Engineer: What surface does this antibody Fv cover on its target, the antibiotic biosynthesis monooxygenase from Emticicia?
Target: MKIFLLLTGLLCFQQLAFSQNKVLEIVTIEIKEGTNKDFEDAITKAKAVISKAKGFISYEAKHCIEQENKYVFLIYWESVEAHMKGFRESDLYKEYRSFLAPFFKTPPVVQHFN
Starting binder: VH: QVQLVQSGAEVKKPGSSVKVSCKASGYTFATEVYHWVRQAPGQGLEWIGYIQSYFDFIEYNQKFKDKATITADESTNTAYMELSSLRSEDTAVYYCARQLGALDYWGQGTLVTVSS VL: DIQMTQSPSTLSASVGDRVTITCSASSSVKDLHWYQQKPGKAPKLLIYTASKRVSGVPARFSGSGSGTEFTLTISSLQPDDFATYYCHQYDEIPWTFGQGTKVEVK

The two are predicted to dock like this:
């Protein structure tokens, strides 16, 4: 989703839609053995929660072909601040985490890209 | 460069507690994983536990579950380890280490001496 | 718990010697790492994932092995290499270190 910054007088409804410096969050996850089906169900619930966050753009989850217990999340945010300050410090984040954290075998790797 | 700066050496009496700090420089504290490792005098390395504050994900070596409490403060980029009910066998150097794959970055160590 | 057993516990060697240190795991491991520690200093990562040398580590250090048996080799020992070496597994909690191998002057 592109963010439009509108600088208008009273004459215009429209919008300047342009691709801002949106941020890609990549989360690399290893899950406990034998929990794939339940984890994938939990992802669906977690996605519904994170999609309500201000500054959230999109979310994909991918399952690693070569490593059965490895997943990656690709999450676009309007800014690092929307993710790290807005979402991460919210009650939405607590709910999001509660669906996912029980499945982690090791701490996920979380990185931001622009 | 990332640096891990630990609090200074402590001399403690048996039965007391101590809180060791590990301050990280840099800007990725919440997403990084911080470990605590001890080394008793003349002995090898022993893993205590880790924390990733991003997910509030904390794991302990069961040997230390009732001895150590690991916490973090994101506002000061500081990881902590508190040791309770100190005994003479708790005398050791305590290291914090940041995980980047393996344990790539280590603090300078904090000597805790427990003596009557 | 995965037990990590290093051999030998102490090794006396001269500058120029080829040094081999072994690490045996009680069950198969994939994430095996090697650390060097000098007296009064924190450990330093040398080799990660059994065989990959950290940037800046001299080429005389090499790692090999898989499954349950791993080796660290120093092809031509230098004065700076007298230290204690630890293997470390990161496959399951508790993360365990080997007992250490002290490489000392013959």

Analyst: It covers a patch of helices, strands and a loop near the C-terminus. Structures and outcomes here all come from modelling, and none is measured. Numbering is sequential along each chain; binder residues are marked heavy or light, and unmarked ones are the target's.

Engineer: Heavy T31 rests on V110, and the heavy S53 backbone hydrogen-bonds to R88. Would heavy T31→I with S53→A compromise the hold?

Analyst: Unlikely; the predicted hold stays about the same, so the start remains the current lead. The isoleucine adds M84, and alanine keeps the bond, which needs no serine hydroxyl.

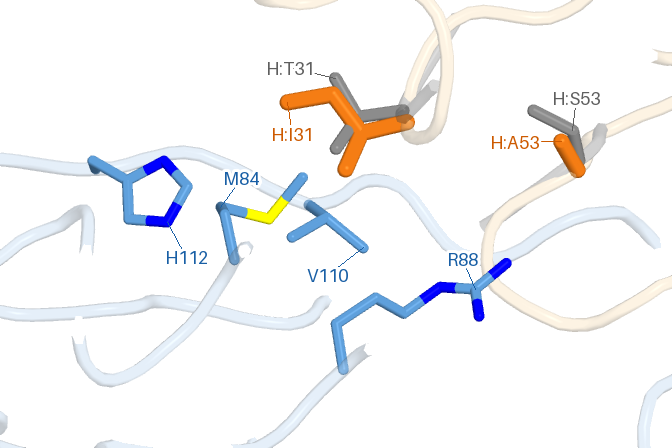
Heavy T31→I and S53→A near M84, R88 and V110, with old side chains gray, new ones orange and target residues blue. Each close-up shows one of several predicted models, with close polar atoms joined by dashes; some don't hold up in repeat predictions, and the text doesn't count them.

Engineer: Heavy Q52 touches P107 and bonds to the P108 backbone. Heavy Y54 sits among H83, M84, R88 and V110, hydrogen-bonding to E25 and H83. Do heavy Q52→I and Y54→H improve complementarity?

Analyst: No, predicted binding is far worse, with no reliable pose. Isoleucine cannot make that side-chain bond and histidine fills less space; either could be responsible.

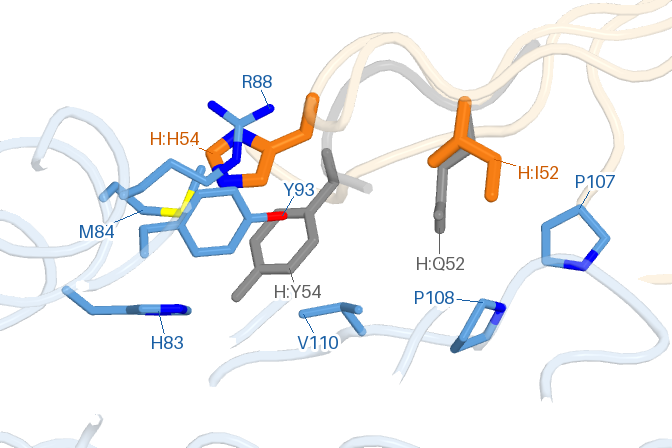
Heavy Q52→I and Y54→H laid onto the earlier pose, near H83, M84, P107 and P108.

Engineer: Heavy D56 forms a salt bridge with R97. How do you rate heavy D56→E?

Analyst: Most likely beneficial, and it becomes the current lead. Glutamate keeps the bridge and also packs against R97, probably thanks to its extra methylene. Heavy Y54 loses its E25 bond but gains packing on Y93.

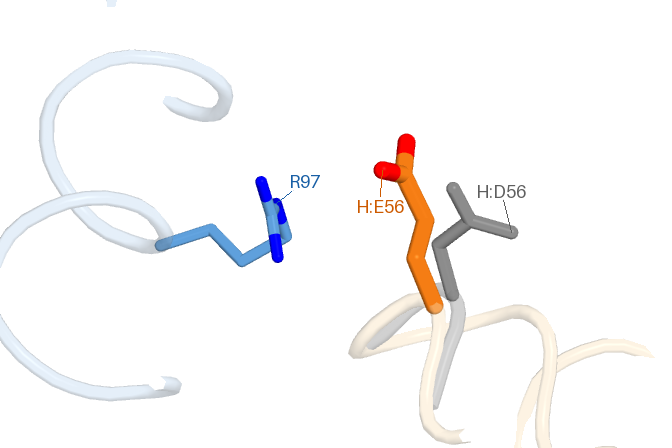
Heavy D56→E beside R97.

Engineer: Heavy E32 has no stable contact, while heavy S53 and E56 engage R88 and R97. How would heavy E32→N, S53→L and E56→D fare?

Analyst: Likely worse than the current lead. The asparagine stays uninvolved, leucine only grazes R88, and aspartate keeps the bridge. Undoing the previous gain is a plausible cause, but the edits aren't separated.

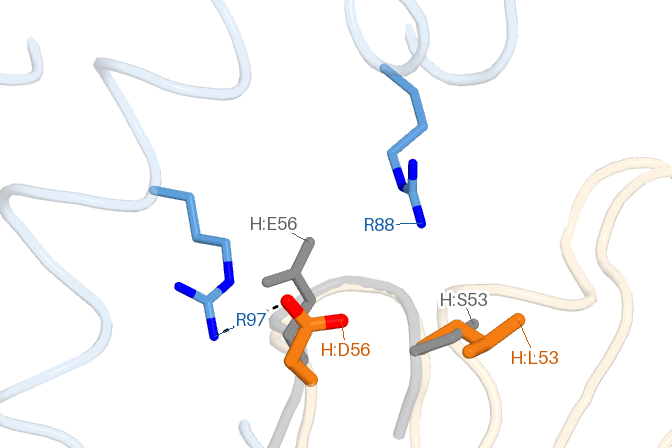
Heavy E56→D and S53→L by R97 and R88.

Engineer: Heavy T31 touches M84 and V110, heavy Y54 bonds to H83, and heavy F57 lies along F104 through P107. Would heavy T31→P, Y54→F and F57→L compromise the hold?

Analyst: Probably not; the modelled hold is similar, and the current lead stays. Proline keeps both contacts and leucine keeps F104 and P107. Phenylalanine retains most of the packing without the H83 bond, suggesting the ring matters more than the hydroxyl.

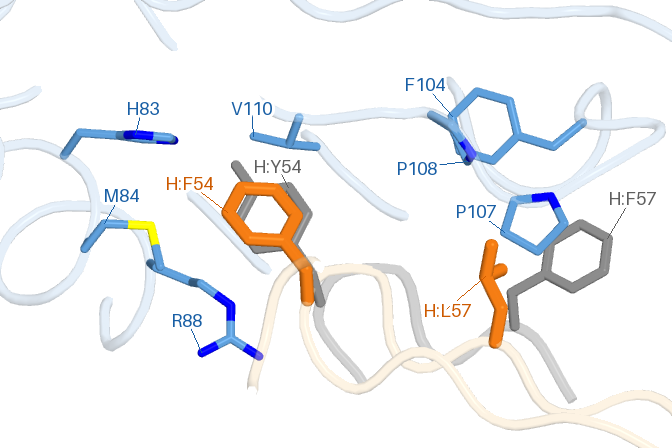
Heavy Y54→F and F57→L near H83, M84, F104 and P107.

Engineer: Heavy Y54 nestles between the helices and V110, and heavy E56 pairs with R97. Do heavy Y54→N and E56→D improve the fit?

Analyst: No, binding is predicted to worsen sharply, and no convincing pose emerges. Asparagine probably cannot replace the ring's broad packing, though the shorter acid may contribute.

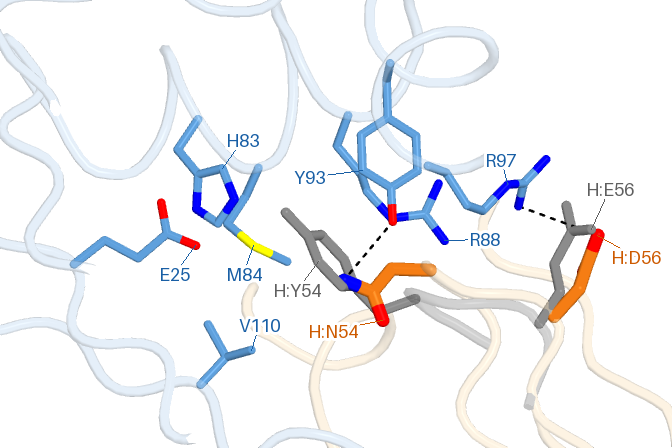
Heavy Y54→N and E56→D near H83, M84, Y93 and R97.

Engineer: Heavy A30 grazes M84, heavy Y54 packs around H83, and heavy F57 covers the F104 loop. Rate heavy A30→V, Y54→S and F57→G.

Analyst: Most likely very harmful. The model finds no dependable placement, plausibly because two large packing surfaces vanish together.

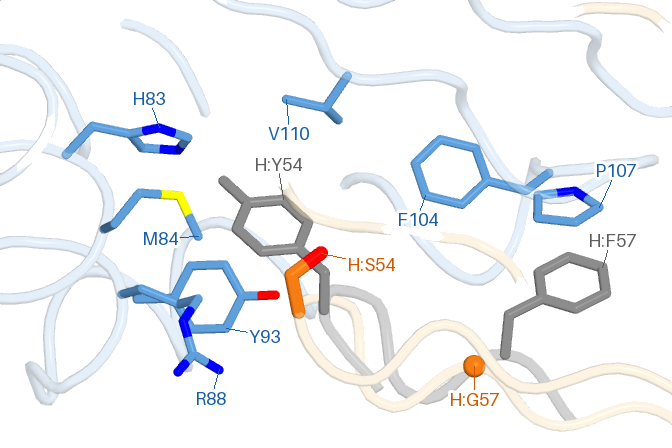
Heavy Y54→S and F57→G near H83, M84, F104 and P107.

Engineer: Heavy T28 makes no lasting contact. How would a design carrying heavy T28→M fare?

Analyst: Likely on par with the current lead, so it isn't kept. Methionine just brushes H112, apparently too lightly to matter.

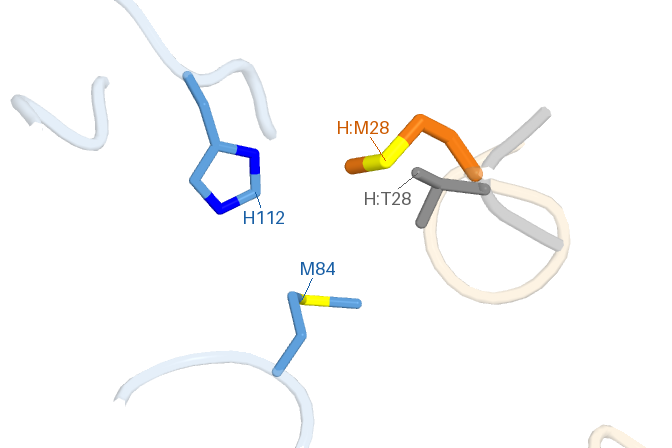
Heavy T28→M near M84 and H112.

Engineer: Heavy V33 sits against P107. Would heavy V33→K compromise the hold?

Analyst: Yes, the predicted hold weakens greatly. Lysine still touches P107, but heavy Q52 no longer does. A long, charged side chain probably suits this nonpolar spot poorly and disturbs its neighbor.

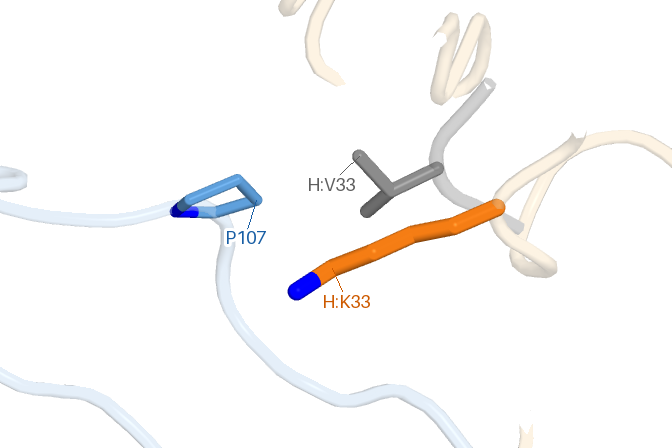
Heavy V33→K beside P107.

Engineer: Heavy T28 and G101 lack steady contacts, and heavy F57 spans F104 through P107. Do heavy T28→M, F57→I and G101→H improve complementarity?

Analyst: Yes, predicted binding improves, and all three enter the current lead. Methionine packs on M84, isoleucine keeps only P107, and histidine finds no steady partner. The methionine edit was neutral alone, so the others probably contribute, but the contacts don't show how.

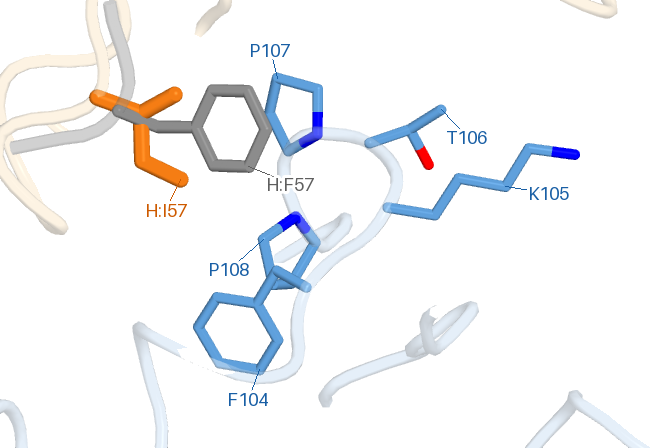
Heavy F57→I along F104 through P108.

Engineer: Heavy Y50 touches P107, heavy F55 touches F104 and P108, and heavy E56 pairs with R97. Rate heavy Y50→N, F55→L and E56→Q.

Analyst: Most likely very harmful, with no trustworthy pose. Two aromatic rings and a charge disappear at once, and their shares can't be separated.

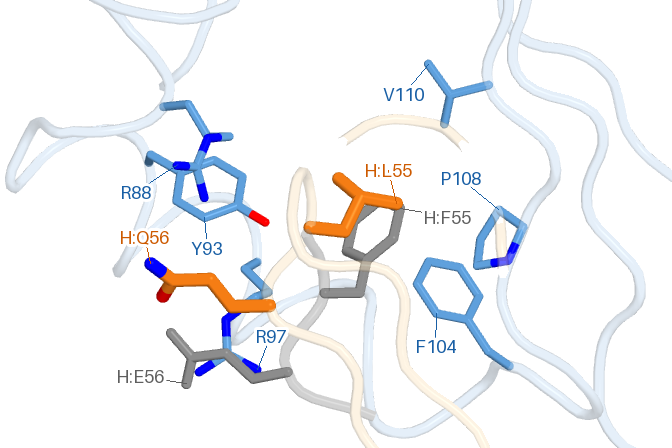
Heavy F55→L and E56→Q near R97, F104 and P108.

Engineer: Heavy E56 both packs and pairs with R97. How would heavy E56→D fare alone?

Analyst: Likely far worse than the current lead. The salt bridge survives but the packing goes. Since the charge is unchanged, glutamate's reach seems to be what counts.

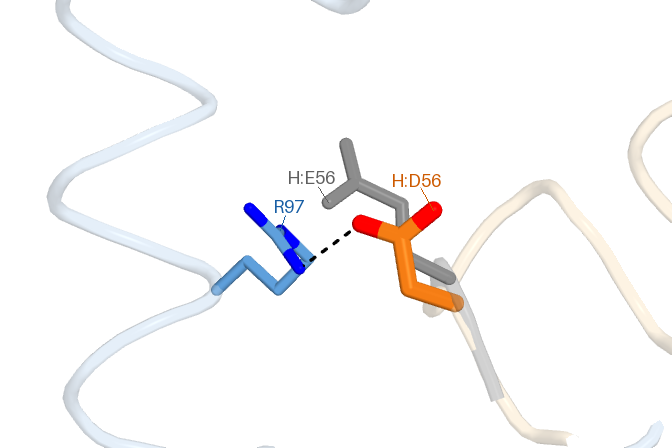
Heavy E56→D next to R97.

Engineer: Heavy E32 still lacks a partner, and the heavy S53 backbone bonds to R88. Would heavy E32→N and S53→L compromise the hold?

Analyst: Unlikely; it is predicted to tighten, making this the current lead. Leucine keeps the backbone bond and asparagine has no stable contact. Heavy Q52 gains packing on P108, heavy E56 shifts its packing from R97 to Y93, and heavy I57 trades P107 for F104, so the benefit may be indirect. This also points to aspartate as the earlier problem with this pair, although the background differs.

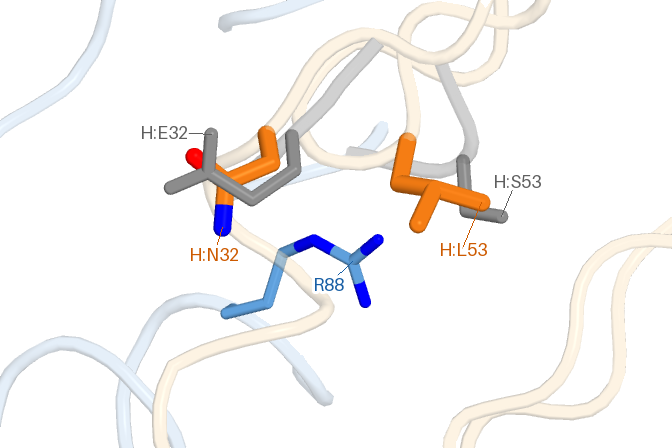
Heavy S53→L and E32→N, with R88.

Engineer: Heavy Q99 lightly brushes P107 and V109. Does heavy Q99→I improve the fit?

Analyst: No, modelled binding is much worse. Isoleucine makes no steady contact, heavy Q52 loses its P108 packing, and heavy Y54 loses its backbone bond to R88. The glutamine may help position the surrounding loops.

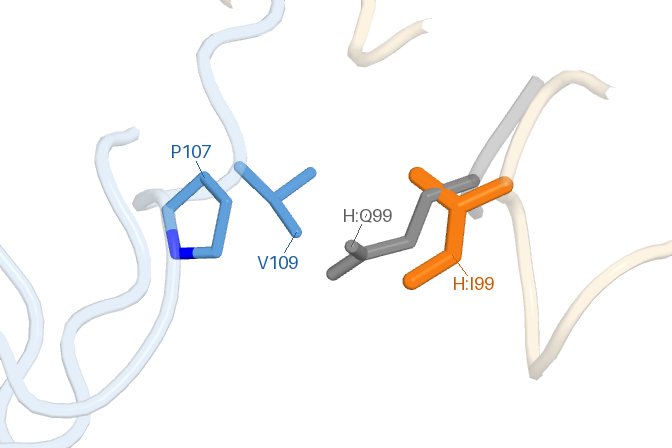
Heavy Q99→I near P107 and V109.

Engineer: Heavy I57 rests on A101 and F104. Rate heavy I57→F.

Analyst: Most likely very harmful. The ring touches F104, T106 and P107, but heavy L53 and Y54 lose their backbone bonds to R88, and heavy Q52 its P108 packing. In this background, the extra bulk seems to unseat CDR-H2.

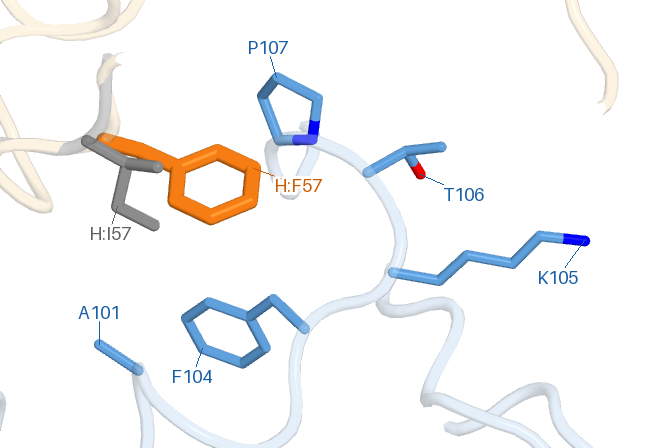
Heavy I57→F near A101, F104, T106 and P107.

Engineer: Heavy Y34, heavy I58 and light V54 have no stable target contacts. How would heavy Y34→H, heavy I58→L and light V54→F fare?

Analyst: Likely level with the current lead, which stays. The replacements don't engage the target either, and contact shifts elsewhere seem to balance out.

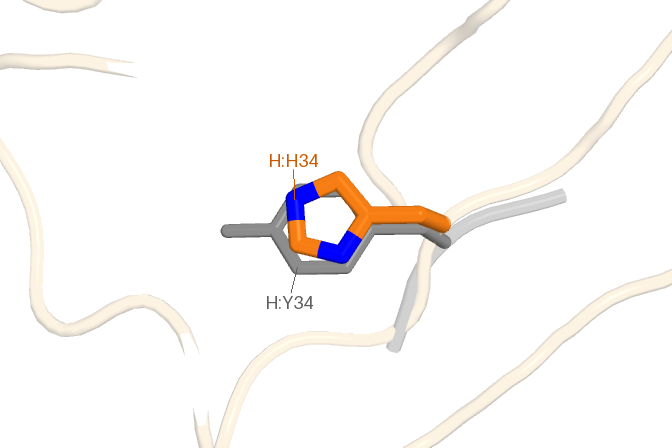
Heavy Y34→H, with no target residue close enough to draw.

Engineer: Heavy V33, heavy Y50 and light Y90 all press on P107. Would heavy V33→P, heavy Y50→R and light Y90→W compromise the hold?

Analyst: Yes, severely in the prediction, which yields no credible pose. Reshaping three sides of the cradle around P107 while adding a charge probably spoils its fit, though no single edit can be blamed.

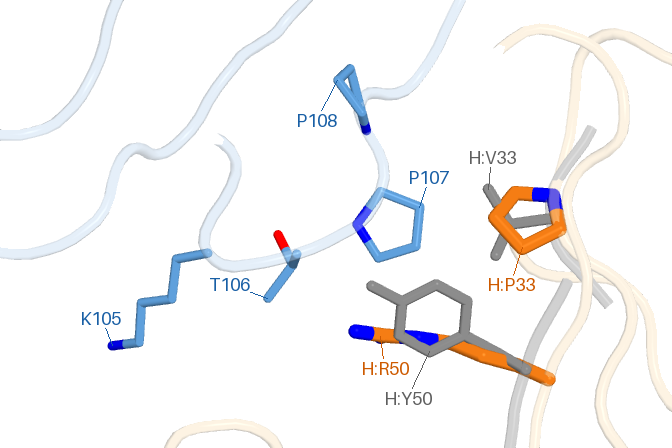
Heavy Y50→R and V33→P near K105 through P108.

Engineer: Which design comes out best overall?

Analyst: The one carrying heavy T28→M, E32→N, S53→L, D56→E, F57→I and G101→H. It has a confidently modelled interface and is predicted to bind far better than the start.
Final binder: VH: QVQLVQSGAEVKKPGSSVKVSCKASGYMFATNVYHWVRQAPGQGLEWIGYIQLYFEIIEYNQKFKDKATITADESTNTAYMELSSLRSEDTAVYYCARQLHALDYWGQGTLVTVSS VL: DIQMTQSPSTLSASVGDRVTITCSASSSVKDLHWYQQKPGKAPKLLIYTASKRVSGVPARFSGSGSGTEFTLTISSLQPDDFATYYCHQYDEIPWTFGQGTKVEVK

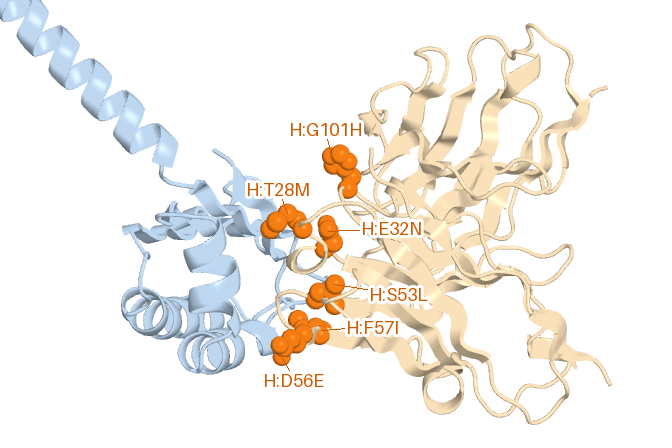
The final complex, target pale blue and binder pale orange, with side chains changed from the start as orange spheres.

Engineer: What does this target want from a binder?

Analyst: The predictions favor an interface centered on CDR-H2. Heavy 54 suits a six-membered aromatic ring against H83, M84, R88 and V110; every design with histidine, asparagine or serine there loses its pose, though each has other edits. Heavy F55 covers V27, F104, P108 and V110, and heavy Q52 bonds to the P108 backbone. Heavy 56 favors glutamate over aspartate, although the final model shows Y93 packing and a backbone bond to R97 rather than the salt bridge. Heavy 57 favors compact isoleucine in the final setting.

Around that core, the predictions favor keeping heavy V33, heavy Y50 and light Y90 on P107, heavy Q99 nearby, and heavy E74 paired with R88. Heavy 31 and 53 appear more tolerant. They disfavor positive charge beside P107, a shorter acid at heavy 56, and bulk that gains local contacts while costing the backbone bonds to R88.